Biochemist: How does a small protein grip a surface that mixes greasy patches with charges, hydroxyls and exposed backbone? That is the problem at this site on a Streptomyces serine/threonine protein kinase.

The target sequence, possibly a single domain, is: MYNAPEGFSVALPQGWKRLSEDIRPGNSAYRILFGADGDPRTLTITFSQQLRSSDPVAVWRDDVEPALSQADIGFQRIGVIRAATYRGRSSADMEWLSDFEGTRIRTLGRGFLVGENTGYSLRWTTPAADWNDTANRQALDAFFRTFRE

The starting minibinder is: QSKLRMIIYEEIQGFLIHKAFSEDPDEELFYLFKKYIKKGNAEIFLKVLPKTLRKRLLKAAKKKGDPEAVKLVEKFI

Here is the predicted structure of the unmutated complex.
């Protein structure tokens, strides 16, 4: 179980560490990238207090999807943006494909509110060809089951 | 080096996701680039950066008055 100085915890695969981070003063907003050397998978945890909406579907649809689709990264949304409840919080998931150096990448992002215009996102990324591997499905499930803010 | 490019790719995606909530997204892009200049990895960053974002970065570097950054980015336009 990994316990972050920023106040969240999550189970990480063995050998995973903070690969990169951007942390605002007082942990008022942050983005932390986790992974391991030689492993093409990543988990990104983002905290923001400046969301434009308290509806997580609207945040994905109106803010995030347009930015990704305009960036010339081969963006393609998979399915629909799905509203849900995550640990008692209003949440929404978006899945998409993009390109990295000739490889198709698949991402699942789960955003959820913890307050008005304040929320987290957990973003899981792997090569698309590996998405359904048992180990990857188990790791994704463990991240979403064990994350605590 | 392959892992570094993937880290940069994911940081760029993080920037894209966050920019709708940013007061000054072009400034944030510029400071992300400066991070990689300090590490000696400016060219690797620019090769990973999508061309549309290279144009935004050039504009941001000019606005900040950073001629070294401008020269670096101009090589990749």
């Amino acid at each position: 179980m990994y316990n972050a100085p920023e106040g969240f915890s999550v189970a990480l695969p063995q050998g995973w560490k903070r690969l990169s981070e951007d942390i605002r003063p007082g942990n008022s907003a942050y983005r932390i990238l986790f992974g391991a050397d030689g492993d093409p998978r990543t988990l990104t945890i983002t905290f923001s207090q400046q969301l434009r909406s308290s509806d997580p579907v609207a945040v994905w649809r109106d803010d995030v999807e347009p930015a990704l689709s305009q960036a010339d990264i081969g963006f393609q949304r998979i399915g629909v943006i799905r509203a849900a409840t995550y640990r008692g919080r209003s949440s929404a998931d978006m899945e998409w494909l993009s390109d990295f150096e000739g490889t198709r990448i698949r991402t699942l992002g789960r955003g959820f509110l913890v307050g008005e215009n304040t929320g987290y996102s957990l973003r899981w990324t792997t090569p698309a060809a590996d998405w359904n591997d048992t180990a990857n499905r188990q790791a994704l499930d463990a991240f979403f089951r064990t994350f605590r803010e | 080096q392959s892992k570094l490019r993937m880290i940069i790719y994911e940081e760029i995606q993080g920037f894209l996701i966050h920019k709708a909530f940013s007061e000054d997204p072009d400034e944030e892009l510029f400071y992300l680039f400066k991070k990689y200049i300090k590490k000696g990895n400016a060219e690797i960053f620019l090769k990973v950066l999508p061309k549309t974002l290279r144009k935004r970065l050039l504009k941001a570097a000019k606005k900040k008055g950073d001629p070294e950054a401008v020269k670096l980015v101009e090589k990749f336009i």

Structural biologist: All structures and outcomes here are computed, not measured. Each candidate carries changes to the binder and is compared with the reference, the best design so far.

Biochemist: What are Arg5Tyr, Ile17Tyr and Pro50Val likely to do to binding? Arg5 pairs with target Glu101, Ile17 nestles against target Val64, Leu68 and Trp96, and Pro50 grazes the surface.

Structural biologist: Likely diminish it greatly. No reliable pose emerges, so contacts can't explain it. Crowding at position 17 is one possibility.

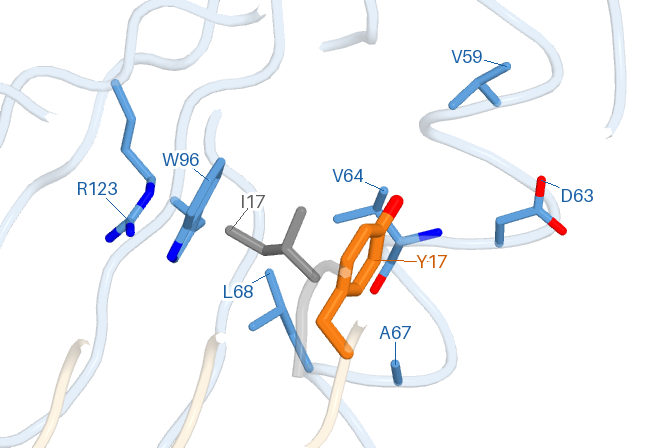
Ile17Tyr is overlaid on the earlier pose, old side chain gray and new orange, with target residues including Val64, Leu68 and Trp96 blue. In every panel, a dashed line is a polar contact in that particular model; the text counts only contacts that most of the models share.

Biochemist: Lys3 hydrogen-bonds to target backbone, Glu10 pairs with target Arg123, and Phe21 touches target Leu51, Val59 and Asp63. Following Lys3Gln, Glu10Gly and Phe21Trp, how does binding compare?

Structural biologist: It's predicted to be worse than the reference's. Gln3 still reaches backbone, but Gly10 has no stable contact and Trp21 misses Val59. Lost packing or a glycine-loosened helix could be responsible.

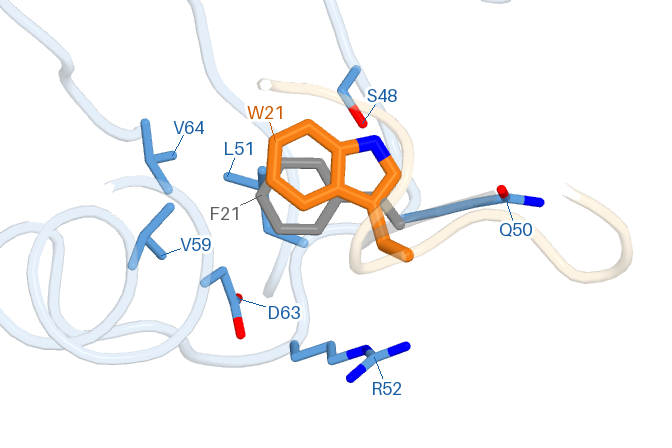
Phe21Trp is shown with target Leu51, Val59 and Asp63.

Biochemist: Would Ile17Leu, His18Asn and Lys35His hurt binding? Ile17 occupies that greasy patch, His18 brushes target Thr46, and Lys35, on the second helix, hydrogen-bonds to target Ser20.

Structural biologist: Yes, they're predicted to hurt. Leu17 loses target Trp96 and Arg123, Asn18 makes only glancing contact, and His35 trades Ser20 for target Ile23. Either loss might matter.

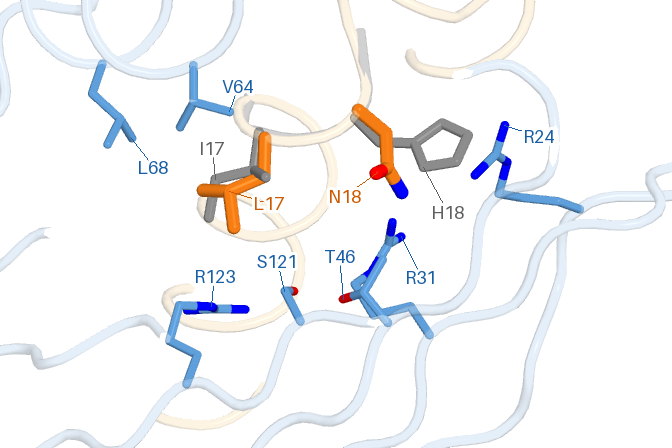
Ile17Leu and His18Asn are shown with target Thr46, Val64, Leu68 and Arg123.

Biochemist: What's Glu10Gln likely to do? Besides its salt bridge, Glu10 rests against target Leu33 and Thr125.

Structural biologist: Likely nothing. Gln10 keeps only Leu33, while binder Lys35 gains a bond to target Glu21's backbone. The charge seems dispensable, perhaps because an exposed salt bridge competes with water.

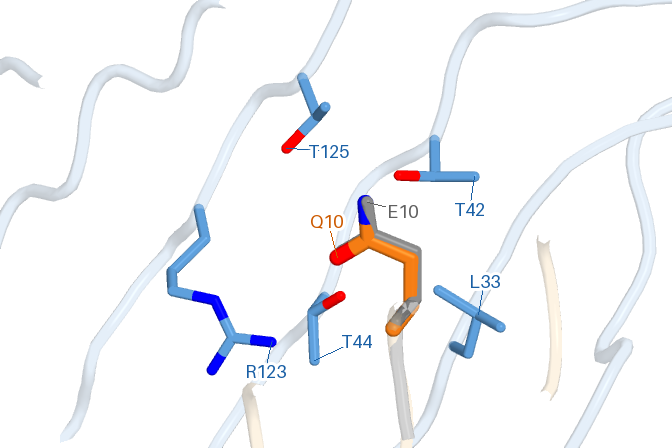
Glu10Gln is shown with target Leu33, Arg123 and Thr125.

Biochemist: Ala20, in the loop after the first helix, touches target Asp63 and bonds through its backbone to target Arg52. How does Ala20Pro compare?

Structural biologist: It's predicted to bind better, and becomes the reference. Pro20 lies against target Asp63 and Ala67, while binder Leu16 gains target Ile73 and binder Phe21 gains target Val64. Proline's ring restricts the backbone, which may hold the loop in a useful shape.

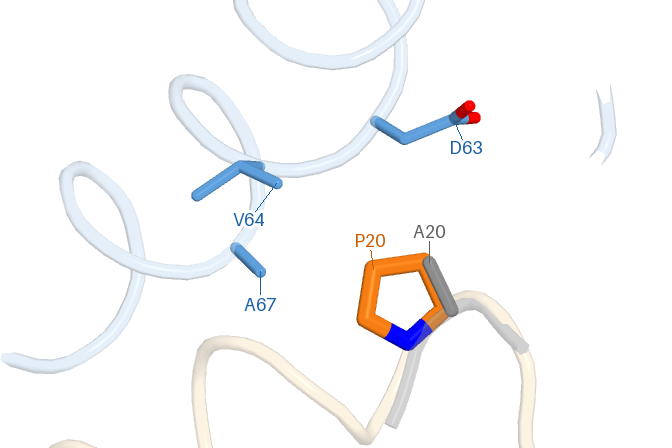
Ala20Pro is shown with target Asp63, Val64 and Ala67.

Biochemist: Would Met6Arg hurt how the binder sticks? Met6, on the first helix, contacts target Pro40 and Phe100.

Structural biologist: Yes, it's predicted to hurt. Arg6 keeps Phe100 and hydrogen-bonds to target Thr125 and Pro40's backbone, but binder Leu16 loses target Ile73. The new bonds may not repay stripping water from a charge.

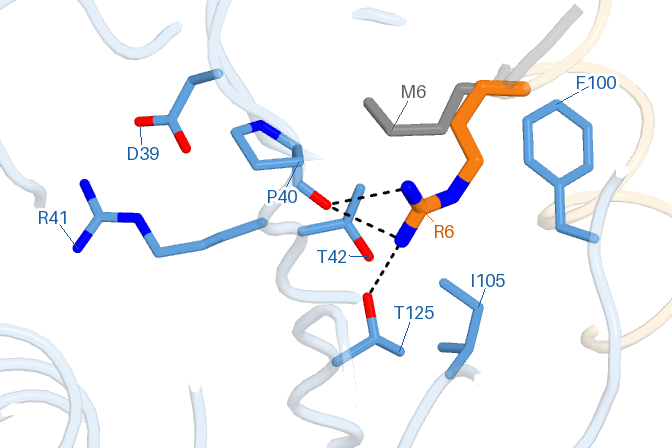
Met6Arg is shown with target Pro40, Phe100 and Thr125.

Biochemist: What should Arg5Lys, Phe15Tyr and Leu16Tyr do to binding? Arg5 meets target Phe100 and Glu101, Phe15 skims target Arg31, and Leu16 covers target Leu68, Ala71 and Ile73.

Structural biologist: Likely diminish it sharply. Lys5 preserves the salt bridge, Tyr15 has no lasting partner, and Tyr16 exchanges Leu68 and Ile73 for target Ala67. Tyrosine may fit that patch poorly, though its effect isn't isolated.

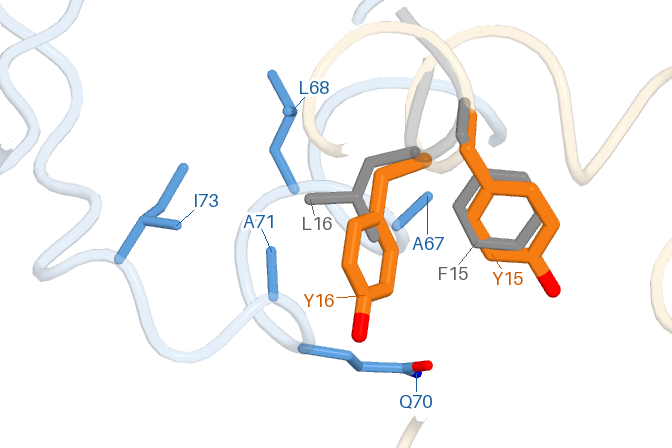
Leu16Tyr and Phe15Tyr are shown with target Ala67, Leu68, Ala71 and Ile73.

Biochemist: Lys3 bonds to the backbone of target Ala36 and Asp39. Following Lys3Gln alone, how does the candidate compare?

Structural biologist: It's expected to bind comparably. Gln3 only grazes that loop, suggesting those bonds contribute little.

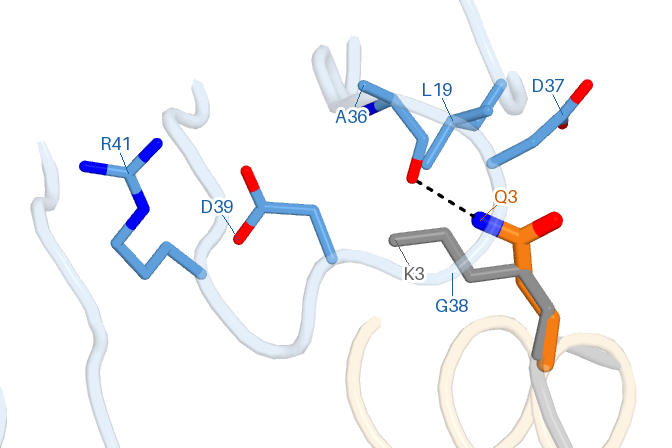
Lys3Gln is shown with target Ala36, Gly38 and Asp39.

Biochemist: Would Met6Arg, Glu11Asp and His18Gln together hurt? Met6 touches target Pro40 and Phe100, Glu11 bonds to target Ser20, and His18 brushes target Arg24, Arg31 and Gln50.

Structural biologist: No, they should help, actually, and this becomes the reference. Arg6 bonds as before, and Asp11 keeps Ser20 despite sitting near negatively charged target Asp22. Gln18 hydrogen-bonds to target Arg31, Ser48 and the backbone of Tyr30 and Phe47.

Since Met6Arg alone hurts, the gain apparently needs one or both companions. Gln18 is plausible, because its amide both donates and accepts hydrogen bonds.

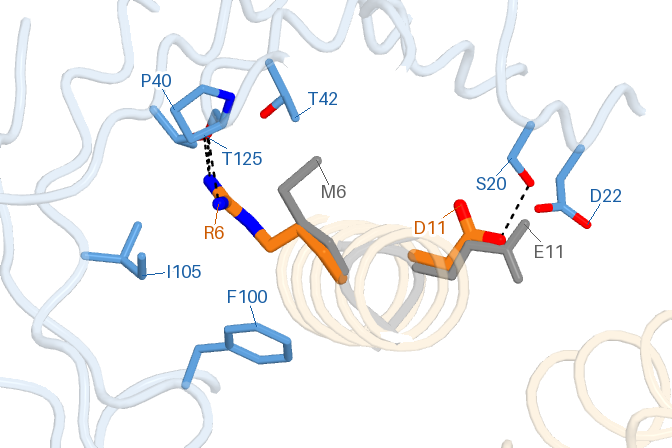
Met6Arg and Glu11Asp are shown with target Ser20, Asp22, Pro40 and Thr125.

Biochemist: What's Glu28Asp likely to do? Glu28, on the second helix, has no consistent target contact.

Structural biologist: Likely nothing, so the reference stays. Asp28 pairs with target Arg24 and binder Asp11 with target Arg31, but binder Lys35 loses its salt bridge to target Asp22. These may cancel.

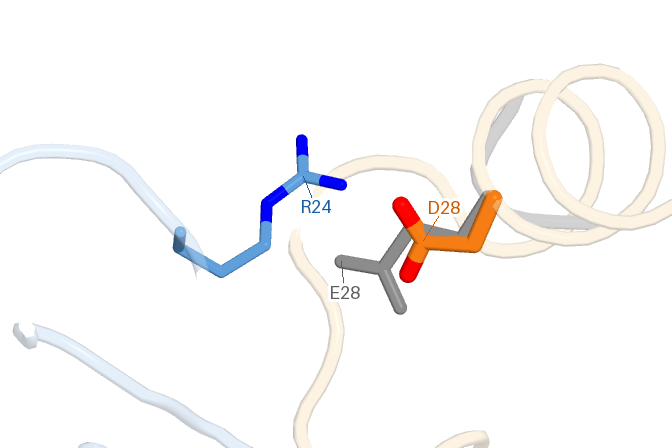
Glu28Asp is shown with target Arg24.

Biochemist: How does binding compare after Tyr9Gln, Asp11Ala and Leu16Ala? Tyr9 bonds to target Ser98 and Asp99 while touching Phe100 and Ile105, Asp11 bonds to target Ser20, and Leu16 meets target Leu68 and Ala71.

Structural biologist: It's predicted to be far worse. The binder shifts, Gln9 retains only Phe100, Ala11 loses contact, and Ala16 touches just target Ala67. Smaller side chains probably remove support all along the helix.

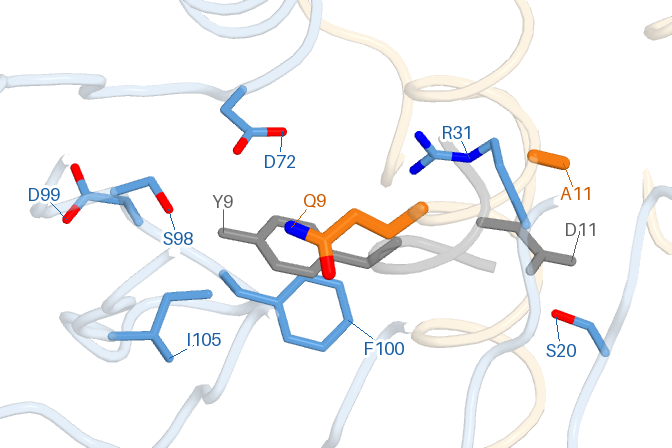
Tyr9Gln and Asp11Ala are shown with target Ser20, Ser98 and Phe100.

Biochemist: Would Lys35His alone hurt? Lys35 now bonds to target Ser20 and Glu21's backbone, and pairs with target Asp22.

Structural biologist: Yes, it's predicted to hurt badly. His35 rests against target Ile23 instead, the pose moves, and binder Arg6 loses its bonds to target Pro40 and Thr125. Shorter and mostly neutral, histidine apparently can't replace lysine's charged tip.

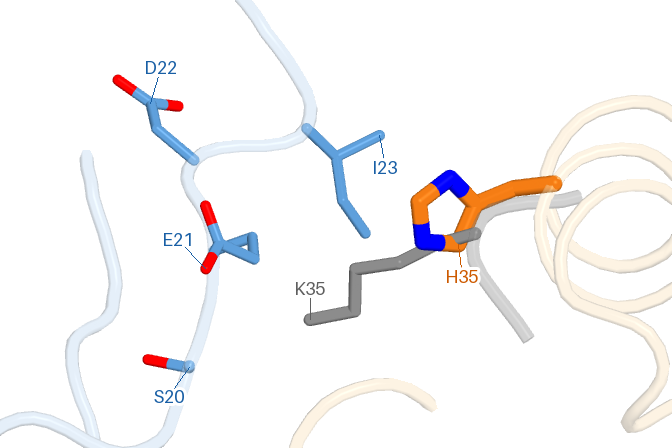
Lys35His is shown with target Ser20, Glu21, Asp22 and Ile23.

Biochemist: What are Gly14Asp, Glu23Asp and Pro50Tyr likely to do to binding? Gly14 grazes target Arg31 and Arg123, Glu23 bonds to target Gln50, and Pro50 skims the target loop around Asp72.

Structural biologist: Likely diminish it greatly. Asp14 pairs with Arg31, but neither Asp23 nor Tyr50 holds a contact. The binder shifts, and its Tyr9 loses target Ser98. Position 14 may lack room for a side chain, though the other changes could contribute.

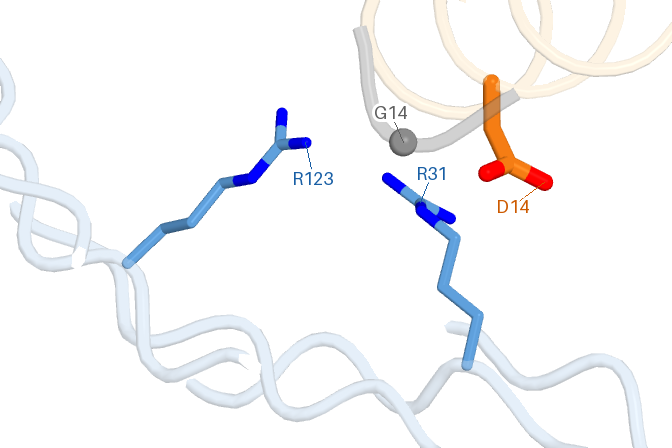
Gly14Asp is shown with target Arg31 and Arg123.

Biochemist: Lys35Tyr replaces the lysine that holds target Ser20, Glu21 and Asp22. How does that compare?

Structural biologist: It's predicted to bind far worse. Tyr35 bonds to Glu21 and touches target Ile23, but the salt bridge disappears and the pose moves. As with histidine, a ring seems a poor substitute for a flexible positive side chain.

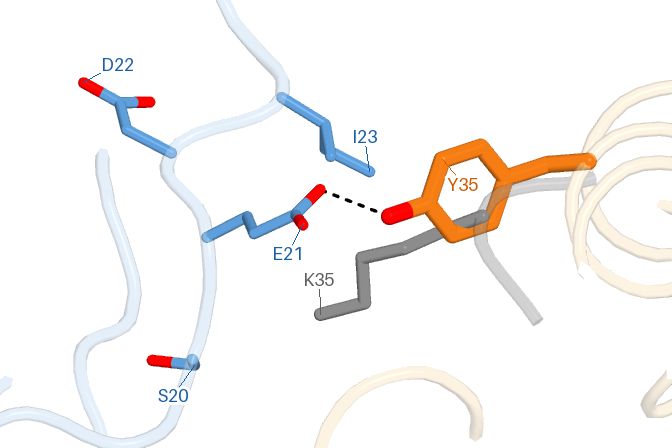
Lys35Tyr is shown with target Ser20, Glu21, Asp22 and Ile23.

Biochemist: Would Gln18Trp hurt? Gln18 bonds to target Tyr30, Arg31, Phe47 and Ser48.

Structural biologist: Yes, it's predicted to hurt. Trp18 leans on target Ala29 and Tyr30 without those hydrogen bonds, suggesting that polar matching matters more here than bulk.

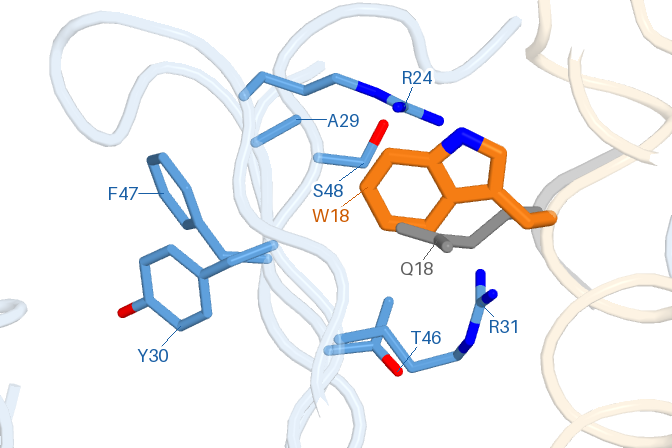
Gln18Trp is shown with target Ala29, Tyr30, Arg31 and Ser48.

Biochemist: What's Arg6Tyr likely to do to binding? Arg6 bonds to target Pro40 and Thr125, and lies against target Phe100 and Ile105.

Structural biologist: Likely diminish it. Tyr6 keeps most of those partners and adds target Thr42, but loses Pro40, while binder Gln18 loses its bond to target Tyr30. Those missing backbone bonds may explain the decline.

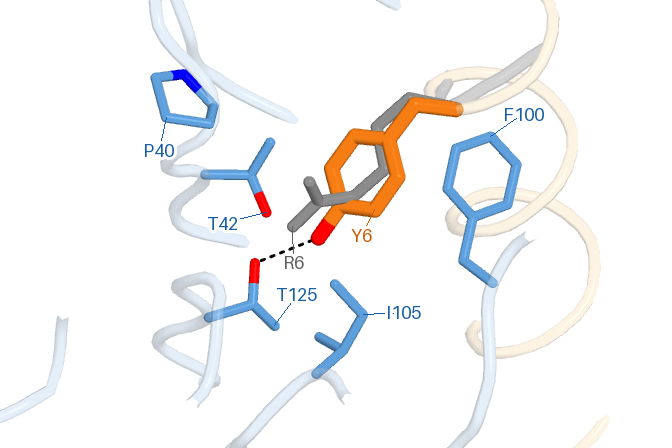
Arg6Tyr is shown with target Pro40, Thr42, Phe100 and Thr125.

Biochemist: Which design comes out best overall?

Structural biologist: The one carrying Ala20Pro, Met6Arg, Glu11Asp and His18Gln. Its interface is confidently modelled, and it's predicted to bind far better than the start.

Its sequence is: QSKLRRIIYEDIQGFLIQKPFSEDPDEELFYLFKKYIKKGNAEIFLKVLPKTLRKRLLKAAKKKGDPEAVKLVEKFI

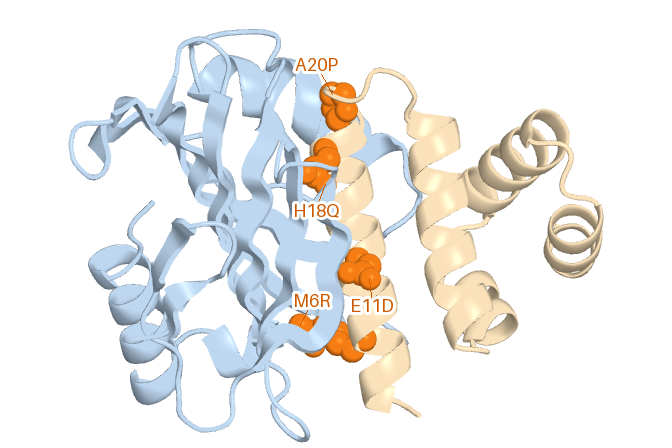
The final complex shows the target pale blue and the binder pale orange, with side chains that differ from the start as orange spheres.

Biochemist: So what does this target want from a binder?

Structural biologist: The predictions favor a helix that mixes packing with well-placed polar groups. Single changes give the clearest evidence: Lys35 for a positive tip beside target Asp22, Gln18 for an amide against the target's strands, and Pro20 for a constrained loop. Arginine beats tyrosine at position 6, but improves on methionine only in a candidate that also carries Asp11 and Gln18.

Combined changes suggest, less firmly, keeping Tyr9 against target Ser98 and Phe100, hydrophobic Leu16, Ile17 and Phe21 along the target's helix, and a tiny residue at position 14. Binder positions 3 and 10 tolerate glutamine.

The predictions disfavor aromatic rings at 35, tryptophan at 18, and trimming several contact residues together. An added hydrogen bond or salt bridge doesn't by itself improve predicted binding, so check what the rest of the interface gives up.